Designing an antibody against a Nostoc peptidoglycan-binding domain

The antibody Fv covers a helix, the loop after it and part of a second helix on a peptidoglycan-binding domain-containing protein from an unclassified Nostoc. This surface mixes charged and polar side chains with hydrophobic ones. All structures and binding effects here come from computation, not measurement.

Target sequence: MNRFNGLQLGDSGLRVKQLQQQLKDIGLYTDAIDGKLSESVKNAIVNFQTSKKMQADGIVGIKTWVALLWI

Starting design: VH: DVQLVESGGGLVQPGGSRKLSCAASGFTFSEYGMHWVRQAPEMGLEWVAYIVFNGKVKYYGDTVKGRFTISRDNPKNTLFLQMTSLRSEDTAMYYCARGRERLGGERNGEYYWGQGTSVTVSS VL: NIMLTQSPSSLAVSAGERVTMSCKSTQSLLNELKNRNRLAWYQQKPGQSPKLLIYWASTRQSGVPDRFTGSGSGTDFTLTINSVQPEDLAVYYCHQDYSGHTFGGGTKLEIK

Backbone model:
């Protein structure tokens, strides 16, 4: 099983809510804060990763989390 | 000081098109997402659209989705709203606004609004 | 969609009086992880654009007089103006940005 410990499309829960809120706080997301990692959330993640010249895979692992918190 | 100046309003026929502009100054425009909000005569406020700082992601209210397009030109510090298939219920004062969301996280609840530009959709 | 209901729709008071107005949400606006209610209050004076008064339900925007106080949590929120001044004549709107963006219908404050 490829368990990356990252949040990705289709995931749900409190960690996704935290992600949505952080993306909103930095101006990259203004859709639902519902704890569901939708295409809209993925698009915001990819935009962030691209802007930071990271691998833009739409998956929030440790590197992406650190970058989101240290922005 | 932060300034937002809307333009491009006026009278337009139903089914017509119009492009609004918002000139921004007094802040680093490319660091902020931007909003359009409207207010029909003697009515409340309705959120219309949002565009992220680099223009790559856009969000729309249900009443305008498919008819309006938000865009930005960061080198020119300008926000746009392209409106098409206009209806009488689109008659409103249109404001651009800078919220407190930006790269680096939310700061000081600093919300700024322009003075608005009026759009009237009438035969 | 989150709906906001403001009450009363209008009221008139004398200068110096205390005013309260309500904003009720169909869903909780509390971000429990950050312990913040994503509810704001705006003032719109005649002929002017809206001006932010209160954000996160109870935090005054810089430059807003301390007679303006926001309170409440979850679904029920109140804006209070202690000792109303003539320049407070306006329509007051609540706004949520917890999930999407919604404005209340407004409360019109008139000074007798």
């Amino acid at each position: 099983m490829n368990r990356f410990n990252g949040l990705q499309l289709g995931d749900s829960g409190l960690r996704v809510k935290q992600l949505q809120q952080q993306l909103k706080d930095i101006g990259l997301y203004t859709d639902a804060i519902d704890g569901k990692l939708s295409e809209s959330v993925k698009n915001a993640i990819v935009n962030f990763q691209t802007s930071k010249k990271m691998q833009a895979d739409g998956i929030v692992g440790i590197k992406t989390w650190v970058a989101l918190l240290w922005i | 000081d932060v300034q937002l100046v809307e333009s491009g309003g006026g009278l337009v026929q139903p089914g017509g098109s119009r492009k609004l502009s918002c000139a921004a100054s007094g802040f680093t425009f490319s660091e902020y997402g931007m909003h359009w909000v409207r207010q029909a005569p003697e009515m409340g406020l309705e959120w219309v659209a949002y565009i992220v700082f680099n223009g790559k992601v856009k969000y729309y209210g249900d009443t305008v989705k498919g008819r309006f397009t938000i865009s930005r030109d960061n080198p020119k510090n300008t926000l746009f709203l392209q409106m098409t298939s206009l209806r009488s219920e689109d008659t409103a004062m249109y404001y651009c606004a800078r919220g407190r969301e930006r790269l680096g996280g939310e700061r000081n609840g600093e919300y700024y609004w322009g003075q608005g530009t009026s759009v009237t959709v009438s035969s | 969609n989150i709906m906001l209901t403001q009450s009363p729709s209008s009221l008139a008071v004398s200068a110096g009086e205390r005013v309260t107005m309500s904003c009720k949400s169909t869903q909780s606006l509390l971000n429990e992880l950050k312990n913040r209610n994503r509810l704001a209050w705006y003032q719109q004076k005649p002929g002017q654009s809206p001006k932010l008064l209160i954000y996160w339900a109870s935090t005054r925007q810089s430059g807003v007089p301390d007679r303006f106080t926001g309170s409440g949590s979850g679904t029920d929120f109140t804006l209070t103006i202690n000792s109303v001044q003539p320049e407070d004549l306006a329509v007051y709107y609540c706004h949520q940005d917890y999930s999407g963006h919604t404005f209340g219908g407004g409360t019109k404050l008139e000074i007798k």

Numbering is sequential along each chain. Each variant is compared with the parent sequence, the best design so far.

What does heavy-chain Leu103→Ile/light-chain Asp97→Ser do?

Prediction: The variant scores below the parent sequence. Leu103 grazes target Ile26 and Ile71, while Asp97 rests against target Lys24 and hydrogen-bonds to it through the backbone. The variant cannot be placed reliably, so neither change can be singled out.

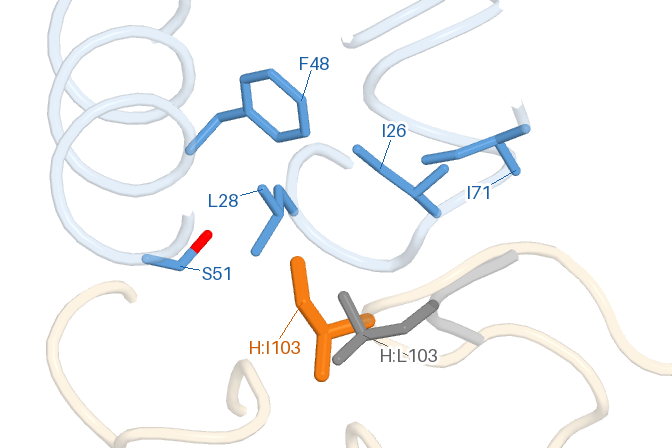
Heavy-chain Leu103→Ile near target Ile26 and Ile71, with the old side chain gray, the new one orange and target residues blue. These views use one predicted model apiece and draw its polar contacts as dashes; a bond that most other predictions lack is treated as absent in the text.

How does heavy-chain Phe53→Val/Arg102→Asp fare?

Prediction: It is expected to reduce affinity. The smaller Val53 loses the ring's contact with target Leu28, and Asp102 only brushes target Ile26. Heavy-chain Glu106 also lets go of target Asp25. Lost hydrophobic cover, or another acid near Asp25, may be responsible.

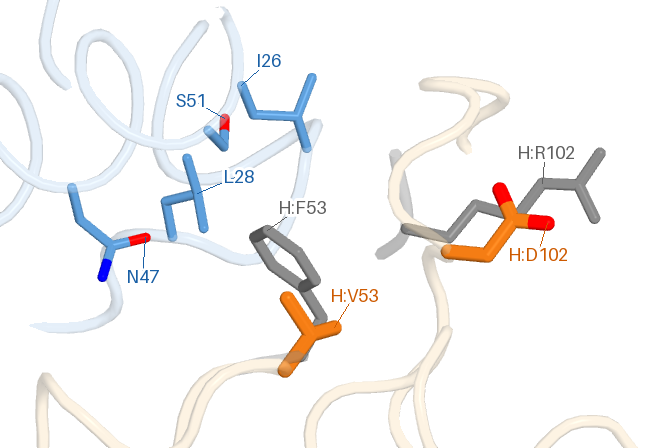
Heavy-chain Phe53→Val/Arg102→Asp with target Ile26 and Leu28.

What follows from heavy-chain Arg100→Gln/Arg102→Ile/Glu106→Arg?

Prediction: Binding is predicted to improve, and these changes enter the parent sequence. Gln100 now reaches lightly toward target residues 25–27, and Ile102 lies against target Leu28, where arginine only skimmed the neighboring residues. Arg106 gives up a backbone hydrogen bond to target Asp25 but removes a nearby like charge. Better packing and less repulsion could both contribute.

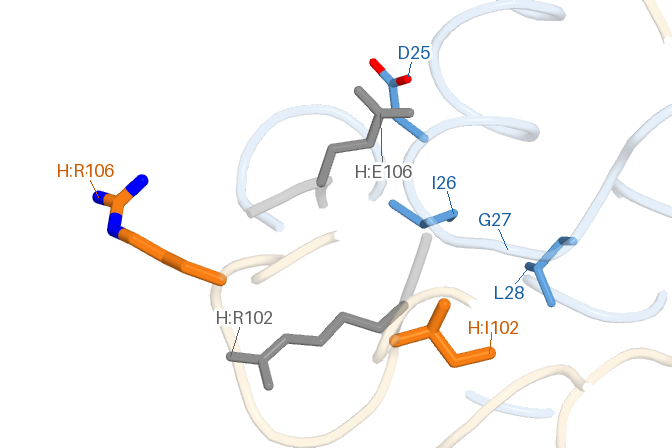
Heavy-chain Arg102→Ile/Glu106→Arg beside target Asp25 through Leu28.

What about heavy-chain Ile102→Val/light-chain Leu33→Gln/Ser99→Asn?

Prediction: A large loss is predicted, with no dependable binding arrangement. In the parent sequence, Ile102 meets target Leu28, Leu33 grazes target Gln18, and Ser99 hydrogen-bonds to the backbone of target Ile33. Valine may reach less well, or asparagine may fit poorly.

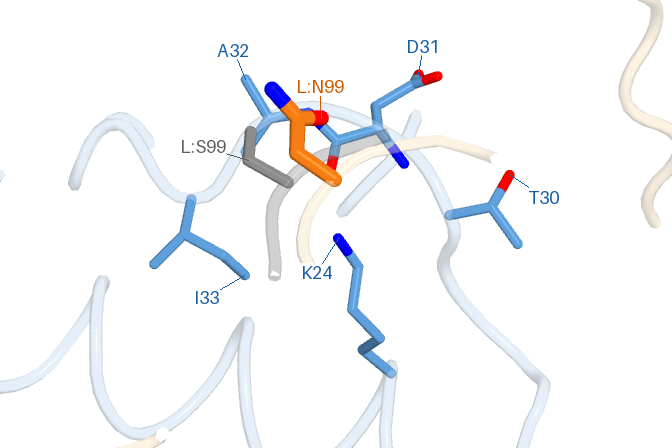
Light-chain Ser99→Asn near target Ala32 and Ile33.

How does heavy-chain Tyr50→Leu/Lys56→Val compare?

Prediction: It scores far below the parent sequence, and its position on the target is uncertain. Tyr50 lies against target Gly27 and Thr30 and hydrogen-bonds to the Gly27 backbone, which a leucine side chain cannot do. Lys56, which contacts target Asn47, changes too, so the cause is unresolved.

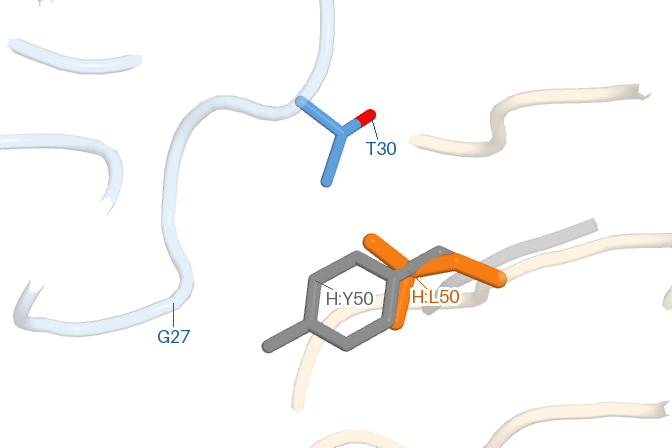
Heavy-chain Tyr50→Leu with target Gly27 and Thr30.

What is the effect of heavy-chain Gln100→Glu/light-chain Tyr98→Phe?

Prediction: The pair is predicted to be very harmful and yields no trustworthy complex. Glu100 would bring negative charge near target Asp25, while Phe98 lacks the hydroxyl that can hydrogen-bond to target Lys17. Either could matter.

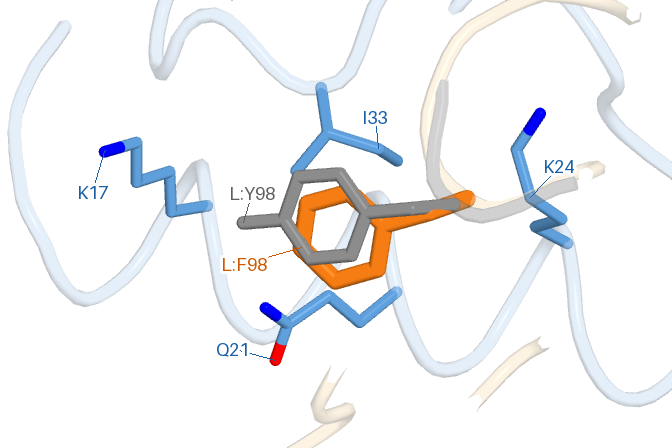
Light-chain Tyr98→Phe near target Lys17 and Ile33.

What happens with light-chain Leu33→Gly/Gly100→Asn?

Prediction: Affinity is expected to fall sharply, and the modelled placement is unreliable. Leu33 only brushes target Gln18, and Gly100 skims target Lys24, Thr30 and Asp31. Such light contacts explain little, though adding or removing glycine can alter a loop's shape.

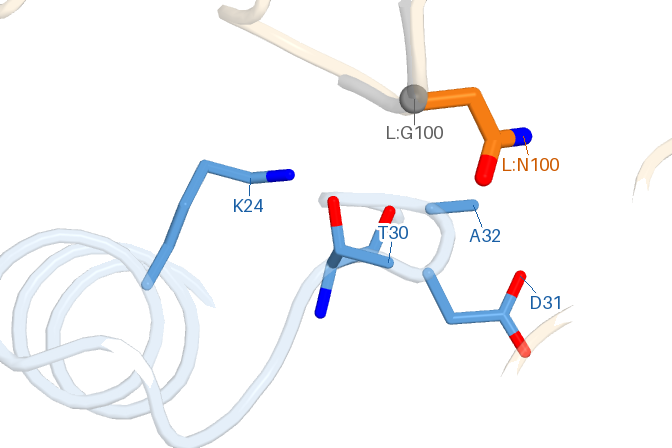
Light-chain Gly100→Asn near target Lys24, Thr30 and Asp31.

Where does heavy-chain Tyr50→Ile/light-chain Asn31→Asp rank?

Prediction: It scores far below the parent sequence, without a settled binding position. Asp31 adds charge where asparagine meets target Gln21. Ile50, like leucine earlier, lacks the ring and hydroxyl facing target Gly27. Both results suggest tyrosine matters here, although neither isolates it.

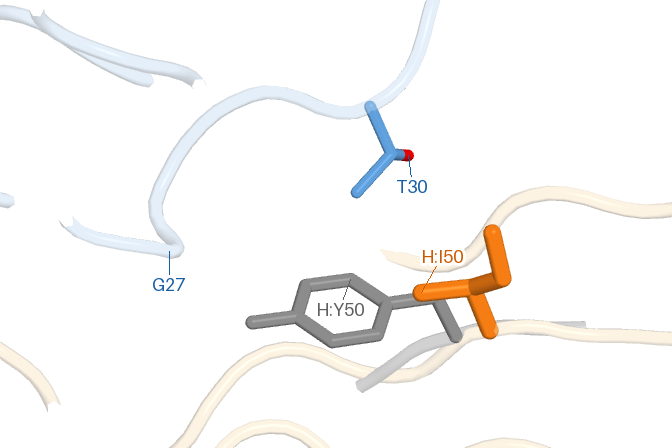
Heavy-chain Tyr50→Ile with target Gly27 and Thr30.

What does heavy-chain Val52→Ala/Asn54→Arg bring?

Prediction: It is predicted to diminish binding greatly, leaving the complex poorly defined. Alanine offers target Leu28 less surface than Val52 does. A long, charged arginine may also be unable to reproduce the hydrogen bond from Asn54 to target Asn47.

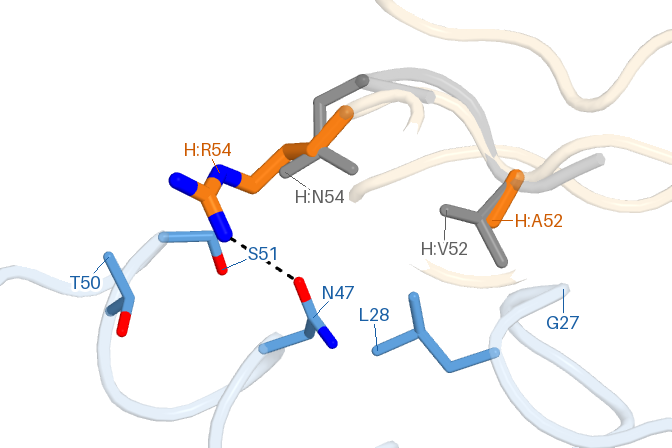
Heavy-chain Val52→Ala/Asn54→Arg with target Leu28 and Asn47.

How does heavy-chain Lys56→Asn/Val57→Leu perform?

Prediction: It is expected to enhance affinity, and both changes are carried forward. Asn56 touches target Asn47 more lightly than lysine does. Leu57, however, extends valine's contact with Asn47 to target Asn43 and Ala44. Wider coverage of this helix plausibly explains the gain.

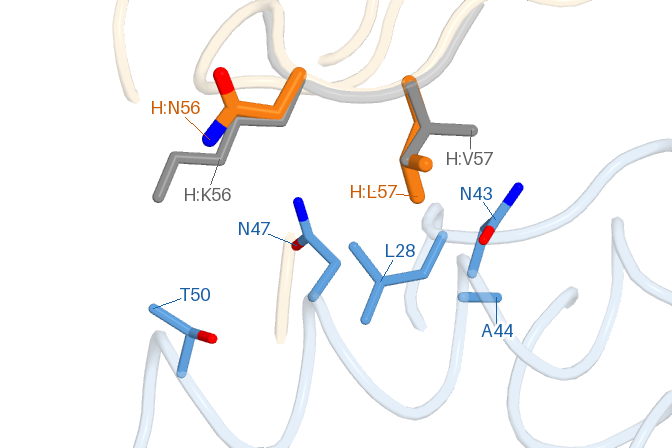
Heavy-chain Lys56→Asn/Val57→Leu beside target Asn43, Ala44 and Asn47.

What comes of heavy-chain Glu101→Arg/light-chain His101→Phe?

Prediction: The result is a large predicted loss. Arg101, like the glutamate, only grazes target Ile26. Phe101 rests against target Thr30 but cannot keep histidine's hydrogen bond to it, and heavy-chain Trp47 loses contact with Thr30 as well.

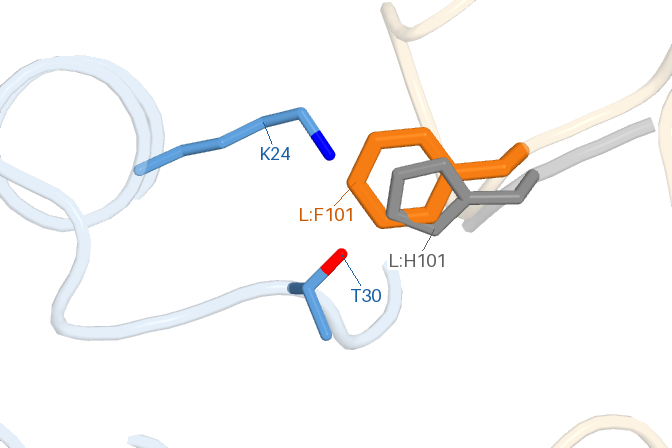
Light-chain His101→Phe with target Lys24 and Thr30.

And heavy-chain Glu101→Arg/Glu110→Ile/light-chain His101→Phe?

Prediction: This also scores far below the parent sequence. Neither glutamate nor isoleucine at heavy-chain 110 makes lasting target contact. Light-chain Gly100 gains a backbone hydrogen bond to target Thr30, but the histidine's bond is gone and light-chain Ser99 packs less against target Ile33.

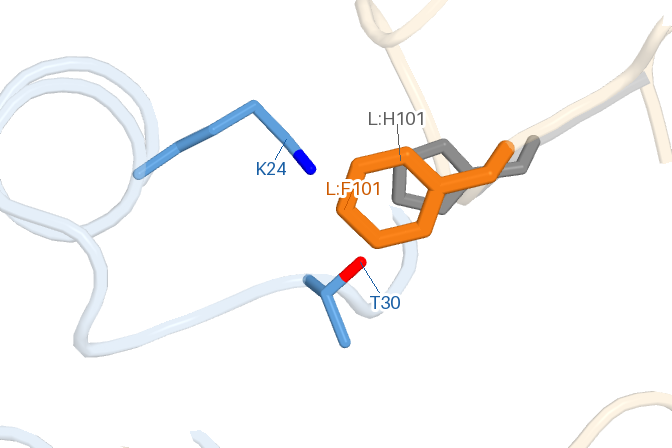
Light-chain His101→Phe beside target Lys24 and Thr30.

What does heavy-chain Glu110→Ile/light-chain His101→Phe do?

Prediction: It is predicted to be harmful, though less so. Phenylalanine again replaces the hydrogen bond to target Thr30 with packing, and heavy-chain Leu57 loses target Ala44. Comparison with the previous variant suggests that heavy-chain Arg101 adds a penalty there, which its faint contact does not explain.

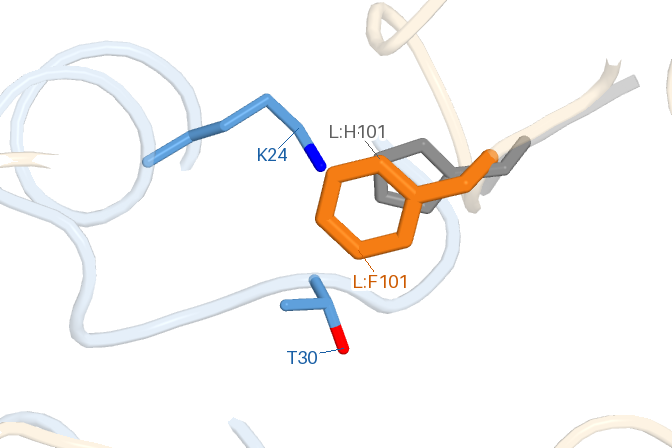
Light-chain His101→Phe near target Lys24 and Thr30.

How does light-chain Glu32→Asp/Ser99→Glu fare?

Prediction: It is expected to reduce affinity. Asp32 brushes target Gln21, where glutamate has no steady contact. Glu99 keeps the hydrogen bond to the backbone of target Ile33, but its packing shifts to target Ala32. Heavy-chain Tyr50 loses target Thr30. The new charge near target Asp31 may be unfavorable.

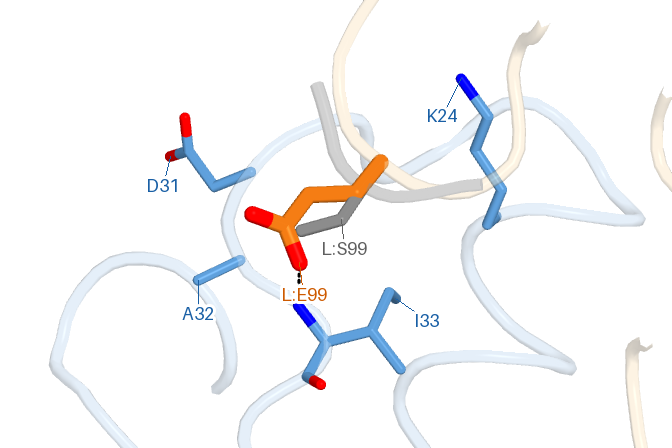
Light-chain Ser99→Glu with target Asp31, Ala32 and Ile33.

What about heavy-chain Glu101→Arg/light-chain Asn31→Asp/His101→Phe?

Prediction: The combination is predicted to be harmless, scoring about level with the parent sequence, which stays. Asp31 contacts target Ile33 instead of Gln21, while light-chain Leu33 and Lys34 gain contacts with target Lys17 and Gln21. Since the other two changes score far lower without it, Asp31 appears to compensate here, perhaps by repositioning its loop.

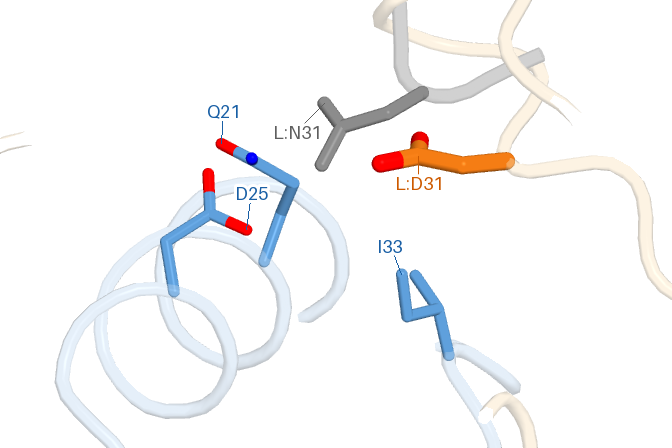
Light-chain Asn31→Asp with target Gln21, Asp25 and Ile33.

What follows from heavy-chain Ile102→Tyr/light-chain Asn31→Thr?

Prediction: The pair is predicted to boost binding, and both changes are kept. Ile102 contacts target Gly27 in the parent sequence, whereas Tyr102 spans target Leu28 and Ser51 and hydrogen-bonds to Ser51. Thr31 stays against target Gln21, and light-chain Glu32 reaches target Leu14 and Lys17. Together these may outweigh the lost hydrogen bond between heavy-chain Asn54 and target Asn47.

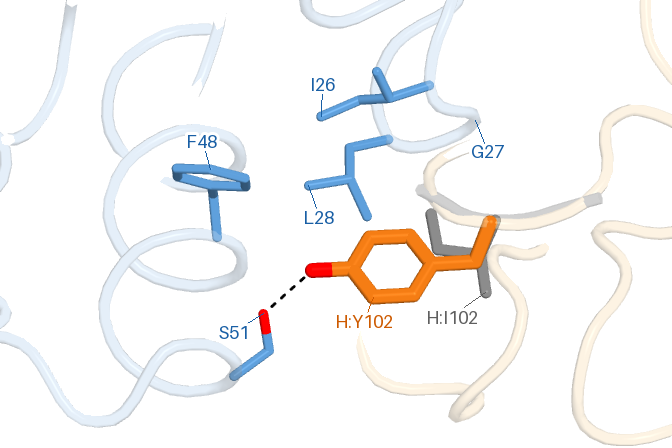
Heavy-chain Ile102→Tyr with target Gly27, Leu28 and Ser51.

This variant is the best overall, scoring far above the start with a confidently modelled interface. It carries heavy-chain Lys56→Asn/Val57→Leu/Arg100→Gln/Arg102→Tyr/Glu106→Arg and light-chain Asn31→Thr.

Final design: VH: DVQLVESGGGLVQPGGSRKLSCAASGFTFSEYGMHWVRQAPEMGLEWVAYIVFNGNLKYYGDTVKGRFTISRDNPKNTLFLQMTSLRSEDTAMYYCARGQEYLGGRRNGEYYWGQGTSVTVSS VL: NIMLTQSPSSLAVSAGERVTMSCKSTQSLLTELKNRNRLAWYQQKPGQSPKLLIYWASTRQSGVPDRFTGSGSGTDFTLTINSVQPEDLAVYYCHQDYSGHTFGGGTKLEIK

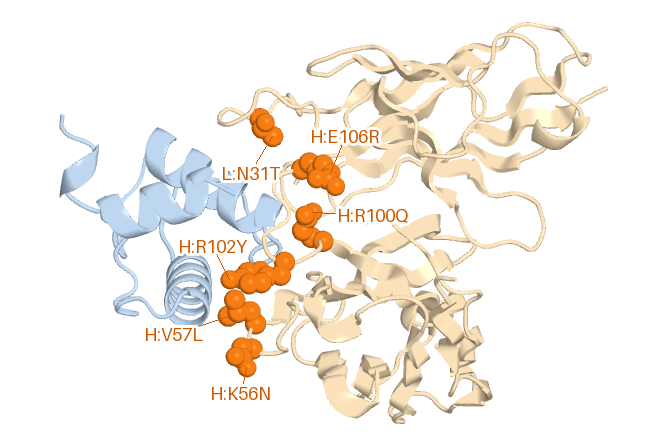
The final complex, with the target pale blue, the binder pale orange and side chains that differ from the start as orange spheres.

The predictions favor hydrophobic cover for target Leu28, supplied by heavy-chain Val52, Phe53, Tyr59 and Tyr102. Heavy-chain leucines suit the flanking surfaces: Leu57 along target Asn43, Ala44 and Asn47, and Leu103 against target Ile26, Phe48, Lys52 and Ile71.

They also favor hydrogen-bonding partners for the target loop: heavy-chain Gln100, Tyr50 and Tyr59 for the backbone of Asp25, Gly27 and Leu28, light-chain His101 for Thr30, and a small light-chain Ser99 for Ile33. Charges pair up, with light-chain Lys34 and Arg38 facing target Asp25, and light-chain Glu32 facing target Lys17.

The predictions argue against placing acids near target Asp25 or Asp31, shrinking the side chains over target Leu28, or replacing heavy-chain Tyr50 with an aliphatic residue. Because every variant combines changes, these preferences for individual positions remain inferences.